Interviewer: The target is bacterial large ribosomal subunit protein bL9: MQVIMTATGEVKQVPNGYARNYLLPHKLATAATPEAIVQADAQQAQRAADQAAQQSVYSALAAKVAGTTVTYEVKASEAGRLFRAVHAEDIVGQLQSQGIVVPALSVTVPPIKQVGAYEATLRLPDQPACHFTVTIIAQ

The starting nanobody, numbered sequentially like the target, is: QVQLVESGGGLVQPGGSLRLSCAASRSLDSSYVMGWYRQAPGKERESVASHFGGENYLYADSVKGRFTISRDNAKNTVYLQMNSLKPEDTAVYYCTTVDIETFRFSWGQGTQVTVSS

Modelled complex:
Amino acid sequence: MQVIMTATGEVKQVPNGYARNYLLPHKLATAATPEAIVQADAQQAQRAADQAAQQSVYSALAAKVAGTTVTYEVKASEAGRLFRAVHAEDIVGQLQSQGIVVPALSVTVPPIKQVGAYEATLRLPDQPACHFTVTIIAQ
Amino acid sequence: QVQLVESGGGLVQPGGSLRLSCAASRSLDSSYVMGWYRQAPGKERESVASHFGGENYLYADSVKGRFTISRDNAKNTVYLQMNSLKPEDTAVYYCTTVDIETFRFSWGQGTQVTVSS
Repeated sequence: MQVIMTATGEVKQVPNGYARNYLLPHKLATAATPEAIVQADAQQAQRAADQAAQQSVYSALAAKVAGTTVTYEVKASEAGRLFRAVHAEDIVGQLQSQGIVVPALSVTVPPIKQVGAYEATLRLPDQPACHFTVTIIAQ
Repeated sequence: QVQLVESGGGLVQPGGSLRLSCAASRSLDSSYVMGWYRQAPGKERESVASHFGGENYLYADSVKGRFTISRDNAKNTVYLQMNSLKPEDTAVYYCTTVDIETFRFSWGQGTQVTVSS
């Protein structure tokens, strides 16, 4: 008997007793009618389209960030010491001011307490870690 | 959650131009990436153009120099200006938004673009 697995949408051939006595009564699967198979295939195609579009956005975002130098002007002492440490959330804000929006928790960097150049890391789902430069200068 | 309505598709001769519009059901802040995808018959849906905020754009190689994405924040609308259209551009064009924080996509229902002589 063919059934459509509720959790995955996969069409499977299973023993009739297994389907009738376990899968169907517990709603772990539904009957694989011609209409149900067409709908399951369409839903699978839509999920694949969503996943491909999601990967396209992440890949494009990573490429944009990798090509960017972030310059952040902050108040500092004459010796270049910052009055307030710069954290990853500040760098996310600077990227946004340049029109590059990244998730708030996708950027990591050690707290920055001095003017200078630093390496920050962008991590997005299913993407290699991407490194970019943050330059902190005195106002 | 966000509803998208595409318009501006139609039949056009090779070398012609079309401007697609996509209106969002509510205001979208800068955390939303907006874009255009297309799907030709028998092919998978592909990215055409994306707007990442500000002056940050990405175009498919096949449309670079011919297509321009733009955004009107006051109207919650994104546009795709398509110039020098080719028969290969024939597809259903879909508007998308993605909330970059939750990675939730919204798709419009699509608008048909047909380029034929």

Designer: Every structure and effect on binding here is computed, not measured.

Interviewer: The first round is N56T, in the binder's CDR2. What does the asparagine touch, and how does threonine fare?

Designer: N56 hydrogen-bonds to the backbone of target Q98 and G99. The edit is predicted to be neutral, and the starting design remains the incumbent. T56 makes no lasting target contact, so those hydrogen bonds seem to contribute little.

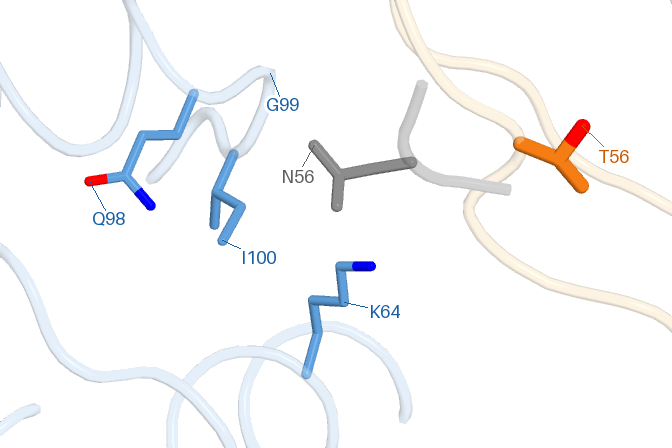
Binder edit N56T near target K64, Q98, G99 and I100, with the old side chain gray, the new one orange and target residues blue. Dashes in these pictures mark polar contacts in a single prediction; the text counts only contacts that most of the models share.

Interviewer: What about F105H in CDR3?

Designer: F105 lies against target A53, Q54 and V57. Predicted affinity decreases, so we keep the phenylalanine. The variant cannot be placed reliably, but a polar ring may be a poor match for this largely nonpolar stretch of helix.

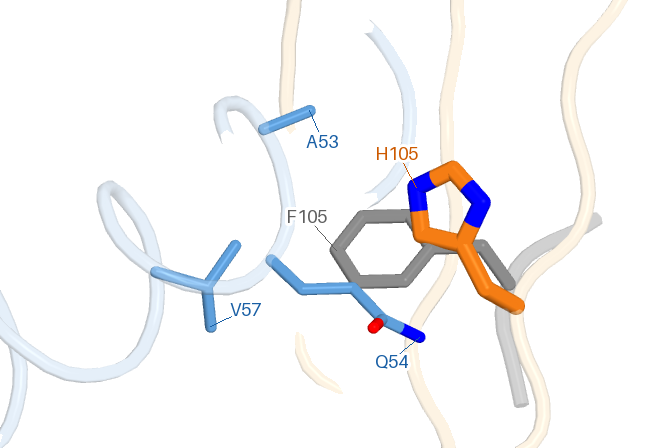
Binder edit F105H with target A53, Q54 and V57.

Interviewer: Next come S31L in CDR1 and Y57Q in CDR2.

Designer: Binder S31 only grazes target V101, and binder Y57 grazes target K64. The pair is inferior by the score and is dropped. With no dependable pose, I cannot say which edit is responsible.

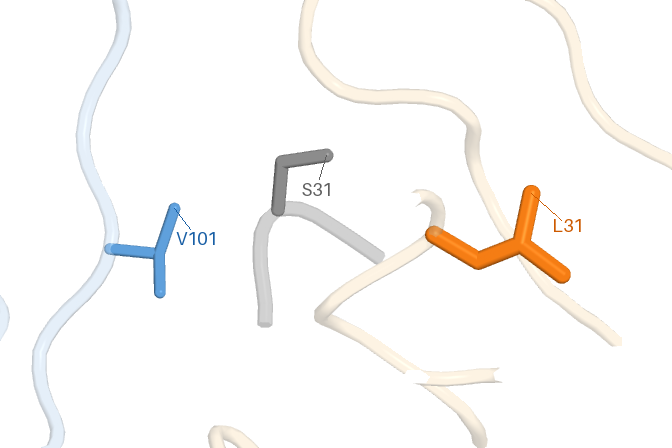
Binder edit S31L near target V101, with the variant overlaid on the earlier design's pose.

Interviewer: And S30T with S31Q, both in CDR1?

Designer: S30 hydrogen-bonds to target Q96, while S31 brushes target V101. Together the edits are predicted to be deleterious, and both serines stay. The binding arrangement is uncertain. Threonine retains a hydroxyl, but both replacements add bulk, which this loop may not accommodate.

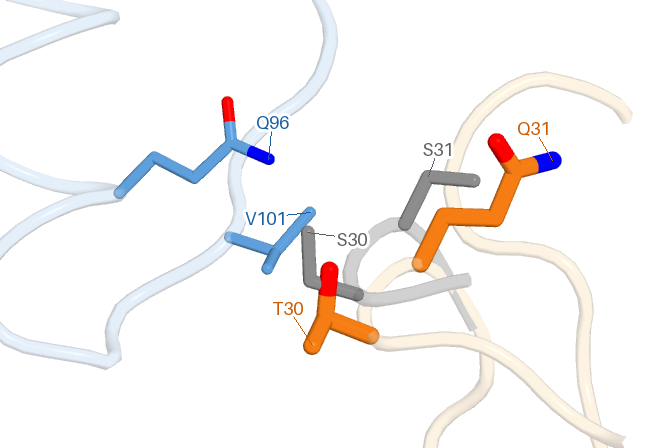
Binder edits S30T and S31Q with target Q96 and V101.

Interviewer: What happens with L58D in CDR2?

Designer: L58 rests on target A60. Predicted affinity increases, and this variant becomes the incumbent. D58 still touches A60, and binder S47 gains a hydrogen bond to target S56. Perhaps the smaller side chain lets the binder settle differently against the helix, though the contact with A60 does not itself explain the gain.

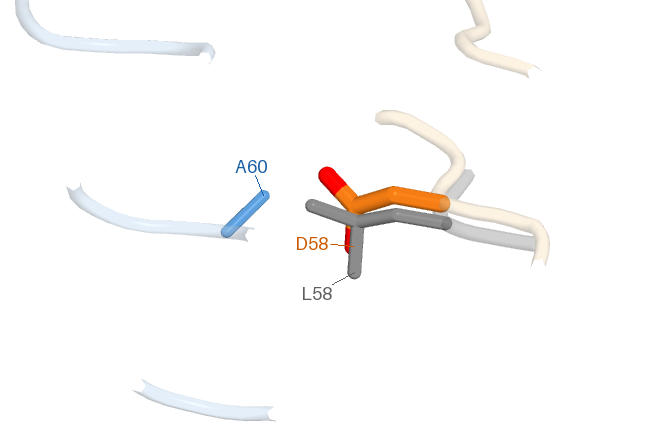
Binder edit L58D with target A60.

Interviewer: Staying in CDR2, what about G53L?

Designer: Binder G53 makes only glancing contact with target G99. The edit is predicted to be strongly deleterious, so glycine remains. No trustworthy pose emerges. Glycine fits tight spaces and allows backbone angles that leucine disfavors, and either property could matter here.

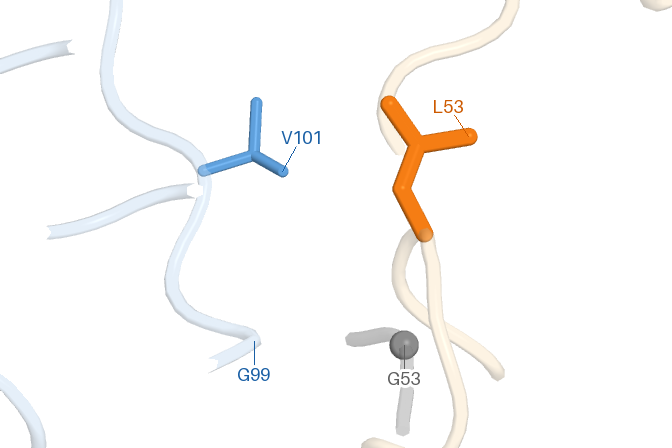
Binder edit G53L with target G99 and V101.

Interviewer: The next round combines F52M and N56L in the same loop.

Designer: F52 covers target A60 and L61, and N56 has its hydrogen bonds to the target backbone at Q98 and G99. The combination is inferior by the score and is set aside. Its placement is unresolved. Since N56T was neutral, losing those bonds is an unlikely explanation, but either the missing aromatic ring or the new leucine could be costly.

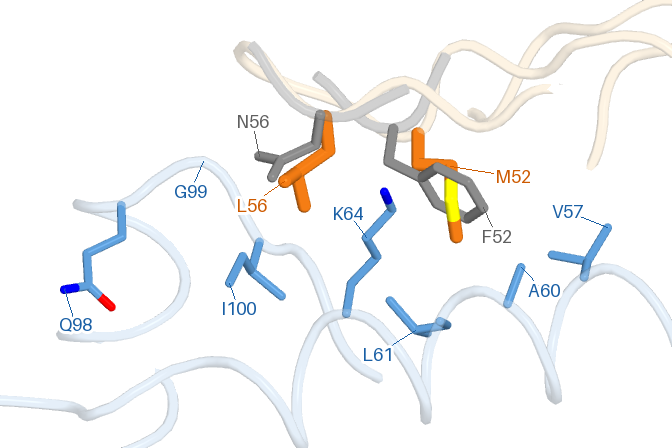
Binder edits F52M and N56L with target V57, A60, L61, K64, Q98, G99 and I100.

Interviewer: How about N56D in CDR2 with F103R in CDR3?

Designer: N56 still bonds to the backbone of target Q98 and G99, and binder F103 sits against target Y58 and P103. The pair is predicted to be beneficial, and both edits join D58 in the new incumbent.

D56 forms a salt bridge with target K64. R103 reaches target P125 and hydrogen-bonds through its backbone to target Q54. Binder I100 shifts from target L61 toward Y58 and V102, gaining a backbone hydrogen bond to Y58. The bond from binder S47 disappears, as does a contact between binder R45 and target A49. Charge pairing and a reseated CDR3 are both plausible reasons, and this round cannot separate them.

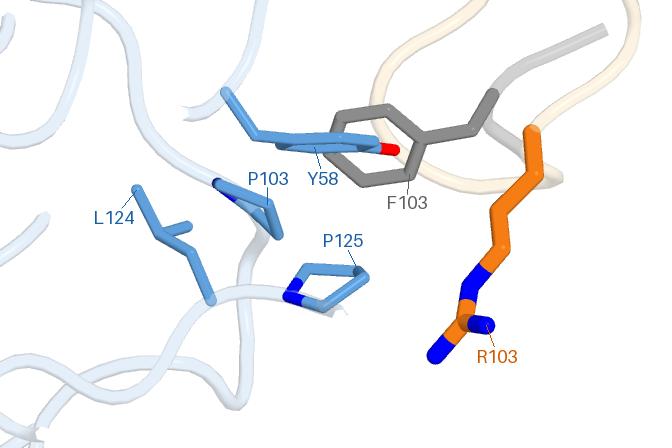
Binder edit F103R with target Y58, P103, L124 and P125.

Interviewer: What does I100L do in CDR3?

Designer: Binder I100 nestles among target Y58, V101, V102 and P103, with that backbone bond to Y58. Predicted affinity decreases sharply, and isoleucine is retained. The variant has no reliable pose. Leucine is the same size but branches farther from the backbone, so I infer that shape matters here as well as hydrophobicity.

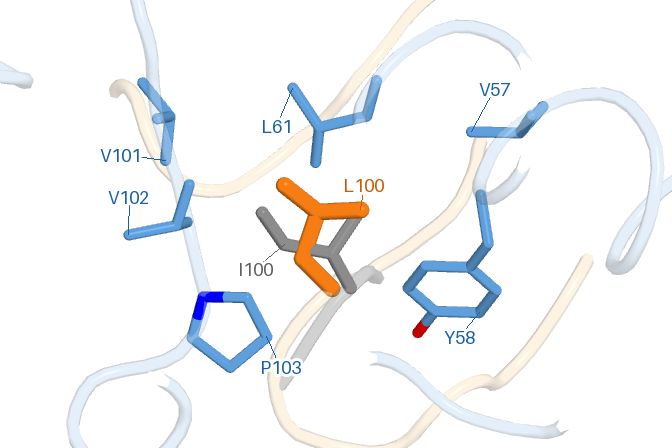
Binder edit I100L with target V57, Y58, L61, V101, V102 and P103.

Interviewer: Then there is S30F in CDR1 with D58W in CDR2.

Designer: In the incumbent, S30 just brushes target Q96 and V101, and D58 skims target A60. The pair is far inferior by the score, so neither is kept. The complex is poorly defined. Large rings might crowd these edges of the interface, although either edit alone could be responsible.

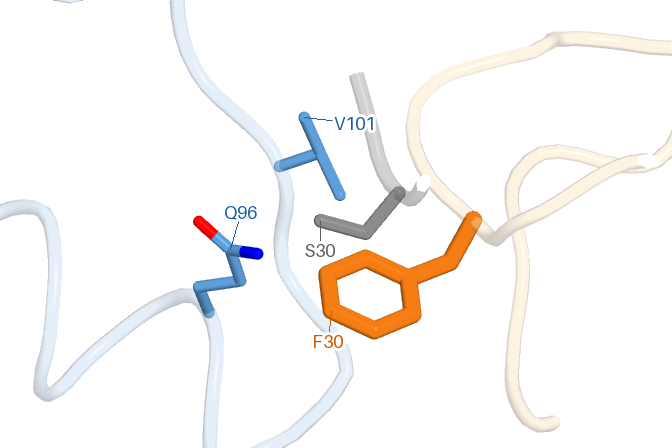
Binder edit S30F with target Q96 and V101.

Interviewer: What about I100V and R103K, both in CDR3?

Designer: I100 occupies the patch formed by target Y58 and V101 through P103, while R103 contacts target Q54 and P125. The edits are predicted to be strongly deleterious, and the incumbent stands. There is no credible pose to inspect. Valine may underfill the patch, and lysine keeps the charge without arginine's flat guanidinium group, but their effects are entangled.

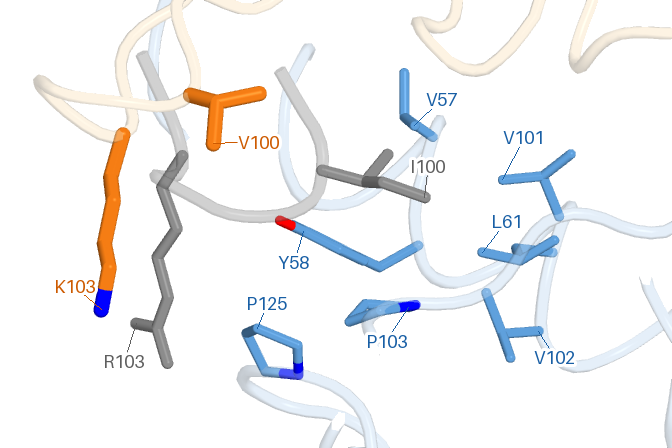
Binder edits I100V and R103K with target V57, Y58, L61, V101, V102, P103 and P125, with the variant overlaid on the earlier design's pose.

Interviewer: And R103L on its own?

Designer: The arginine touches target P125 and makes its backbone bond to target Q54. Predicted affinity decreases steeply, so R103 stays. L103 leans on target Y58 instead, and binder I100 loses both its packing and its hydrogen bond with that tyrosine. This suggests that arginine's reach helps hold CDR3 in a favorable position.

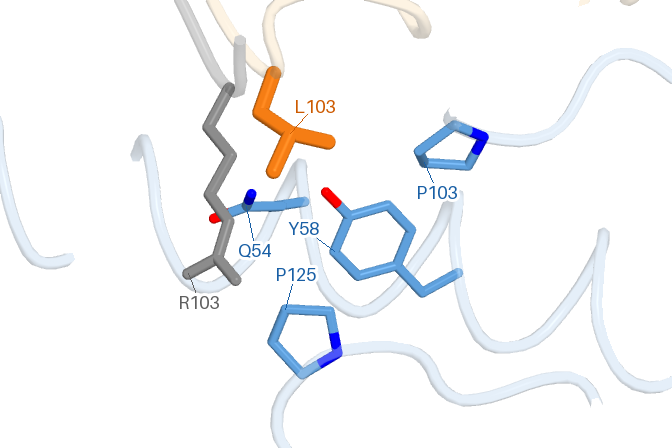
Binder edit R103L with target Q54, Y58, P103 and P125.

Interviewer: Next is S30L in CDR1 with R103T in CDR3.

Designer: S30 lightly touches target Q96 and V101, and R103 spans target Q54 and P125. This variant is inferior by the score and is not carried forward. L30 remains just as peripheral, T103 meets target Y58, and binder R45 regains target A49. As with L103, the Q54 and P125 contacts vanish, which probably contributes, though S30L may also play a part.

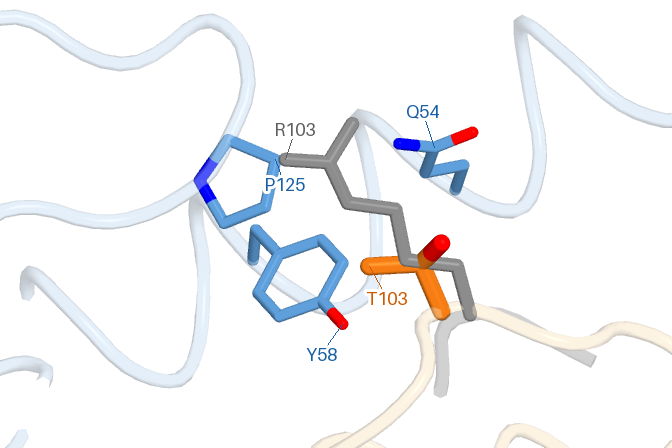
Binder edit R103T with target Q54, Y58 and P125.

Interviewer: How does F52Y in CDR2 fare alongside R103Q in CDR3?

Designer: F52 now lies across target A60, L61 and K64, and R103 has its contacts with target Q54 and P125. The combination is predicted to be highly deleterious, leaving the incumbent unchanged. Its pose is uncertain. Replacing the arginine could account for the drop, so this says little about tyrosine's added hydroxyl.

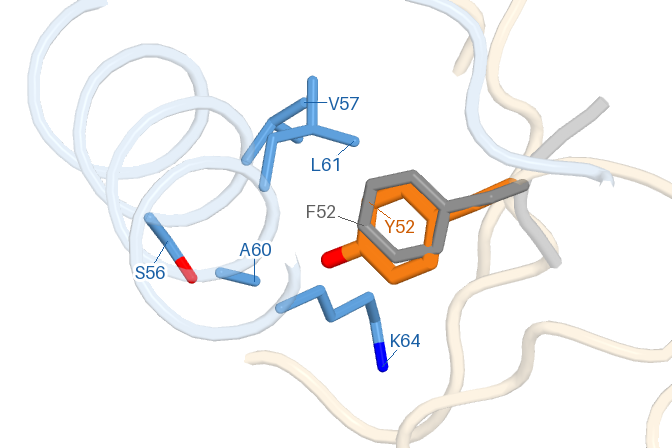
Binder edit F52Y with target S56, V57, A60, L61 and K64.

Interviewer: What about F105V in CDR3?

Designer: F105 rests against target A53 and Q54. Predicted affinity increases greatly, and the variant becomes the incumbent. V105 touches target D50 and Q54, and binder V98 gains contact with target A53, while binder Y37 loses a hydrogen bond to the backbone of that alanine. A compact, nonpolar side chain may let CDR3 sit more snugly on the helix. That would fit the earlier result with histidine, which keeps a ring and adds polarity.

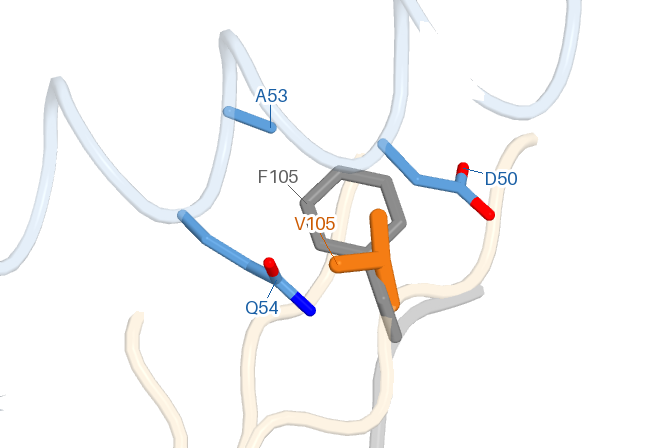
Binder edit F105V with target D50, A53 and Q54.

Interviewer: Which design is best overall?

Designer: The one carrying N56D, L58D, F103R and F105V, which is far superior to the start by the score and has a confidently predicted interface: QVQLVESGGGLVQPGGSLRLSCAASRSLDSSYVMGWYRQAPGKERESVASHFGGEDYDYADSVKGRFTISRDNAKNTVYLQMNSLKPEDTAVYYCTTVDIETRRVSWGQGTQVTVSS

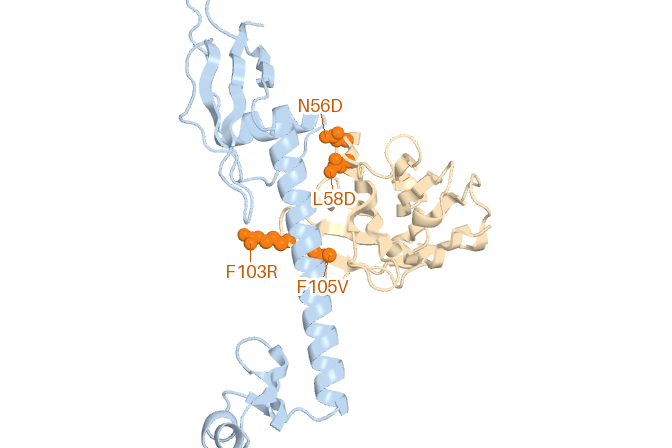
The whole final complex, with the target pale blue, the binder pale orange and side chains that differ from the start as orange spheres.

Interviewer: So what does this target want from a binder?

Designer: The predictions favor close, mostly nonpolar packing along the target helix from A49 to K64. Binder V33, Y37, F52 and V98 cover it, with a compact valine at 105 and with W107 hydrogen-bonding to target D50. At the target's V101 to A104 loop, they favor isoleucine at binder position 100, beside E101, which bonds to the backbone of target A104.

Arginine is preferred at binder position 103, where it contacts target Q54, Y58 and P125. An aspartate at binder 56 pairs with target K64, though its contribution is never isolated, and aspartate is favored over leucine at binder 58.

The predictions argue against leucine at binder 53, 100 or 103, and against histidine at 105. They also give no support to enlarging binder S30 or S31 or replacing F52, but those edits only appear in pairs, so that caution is less certain.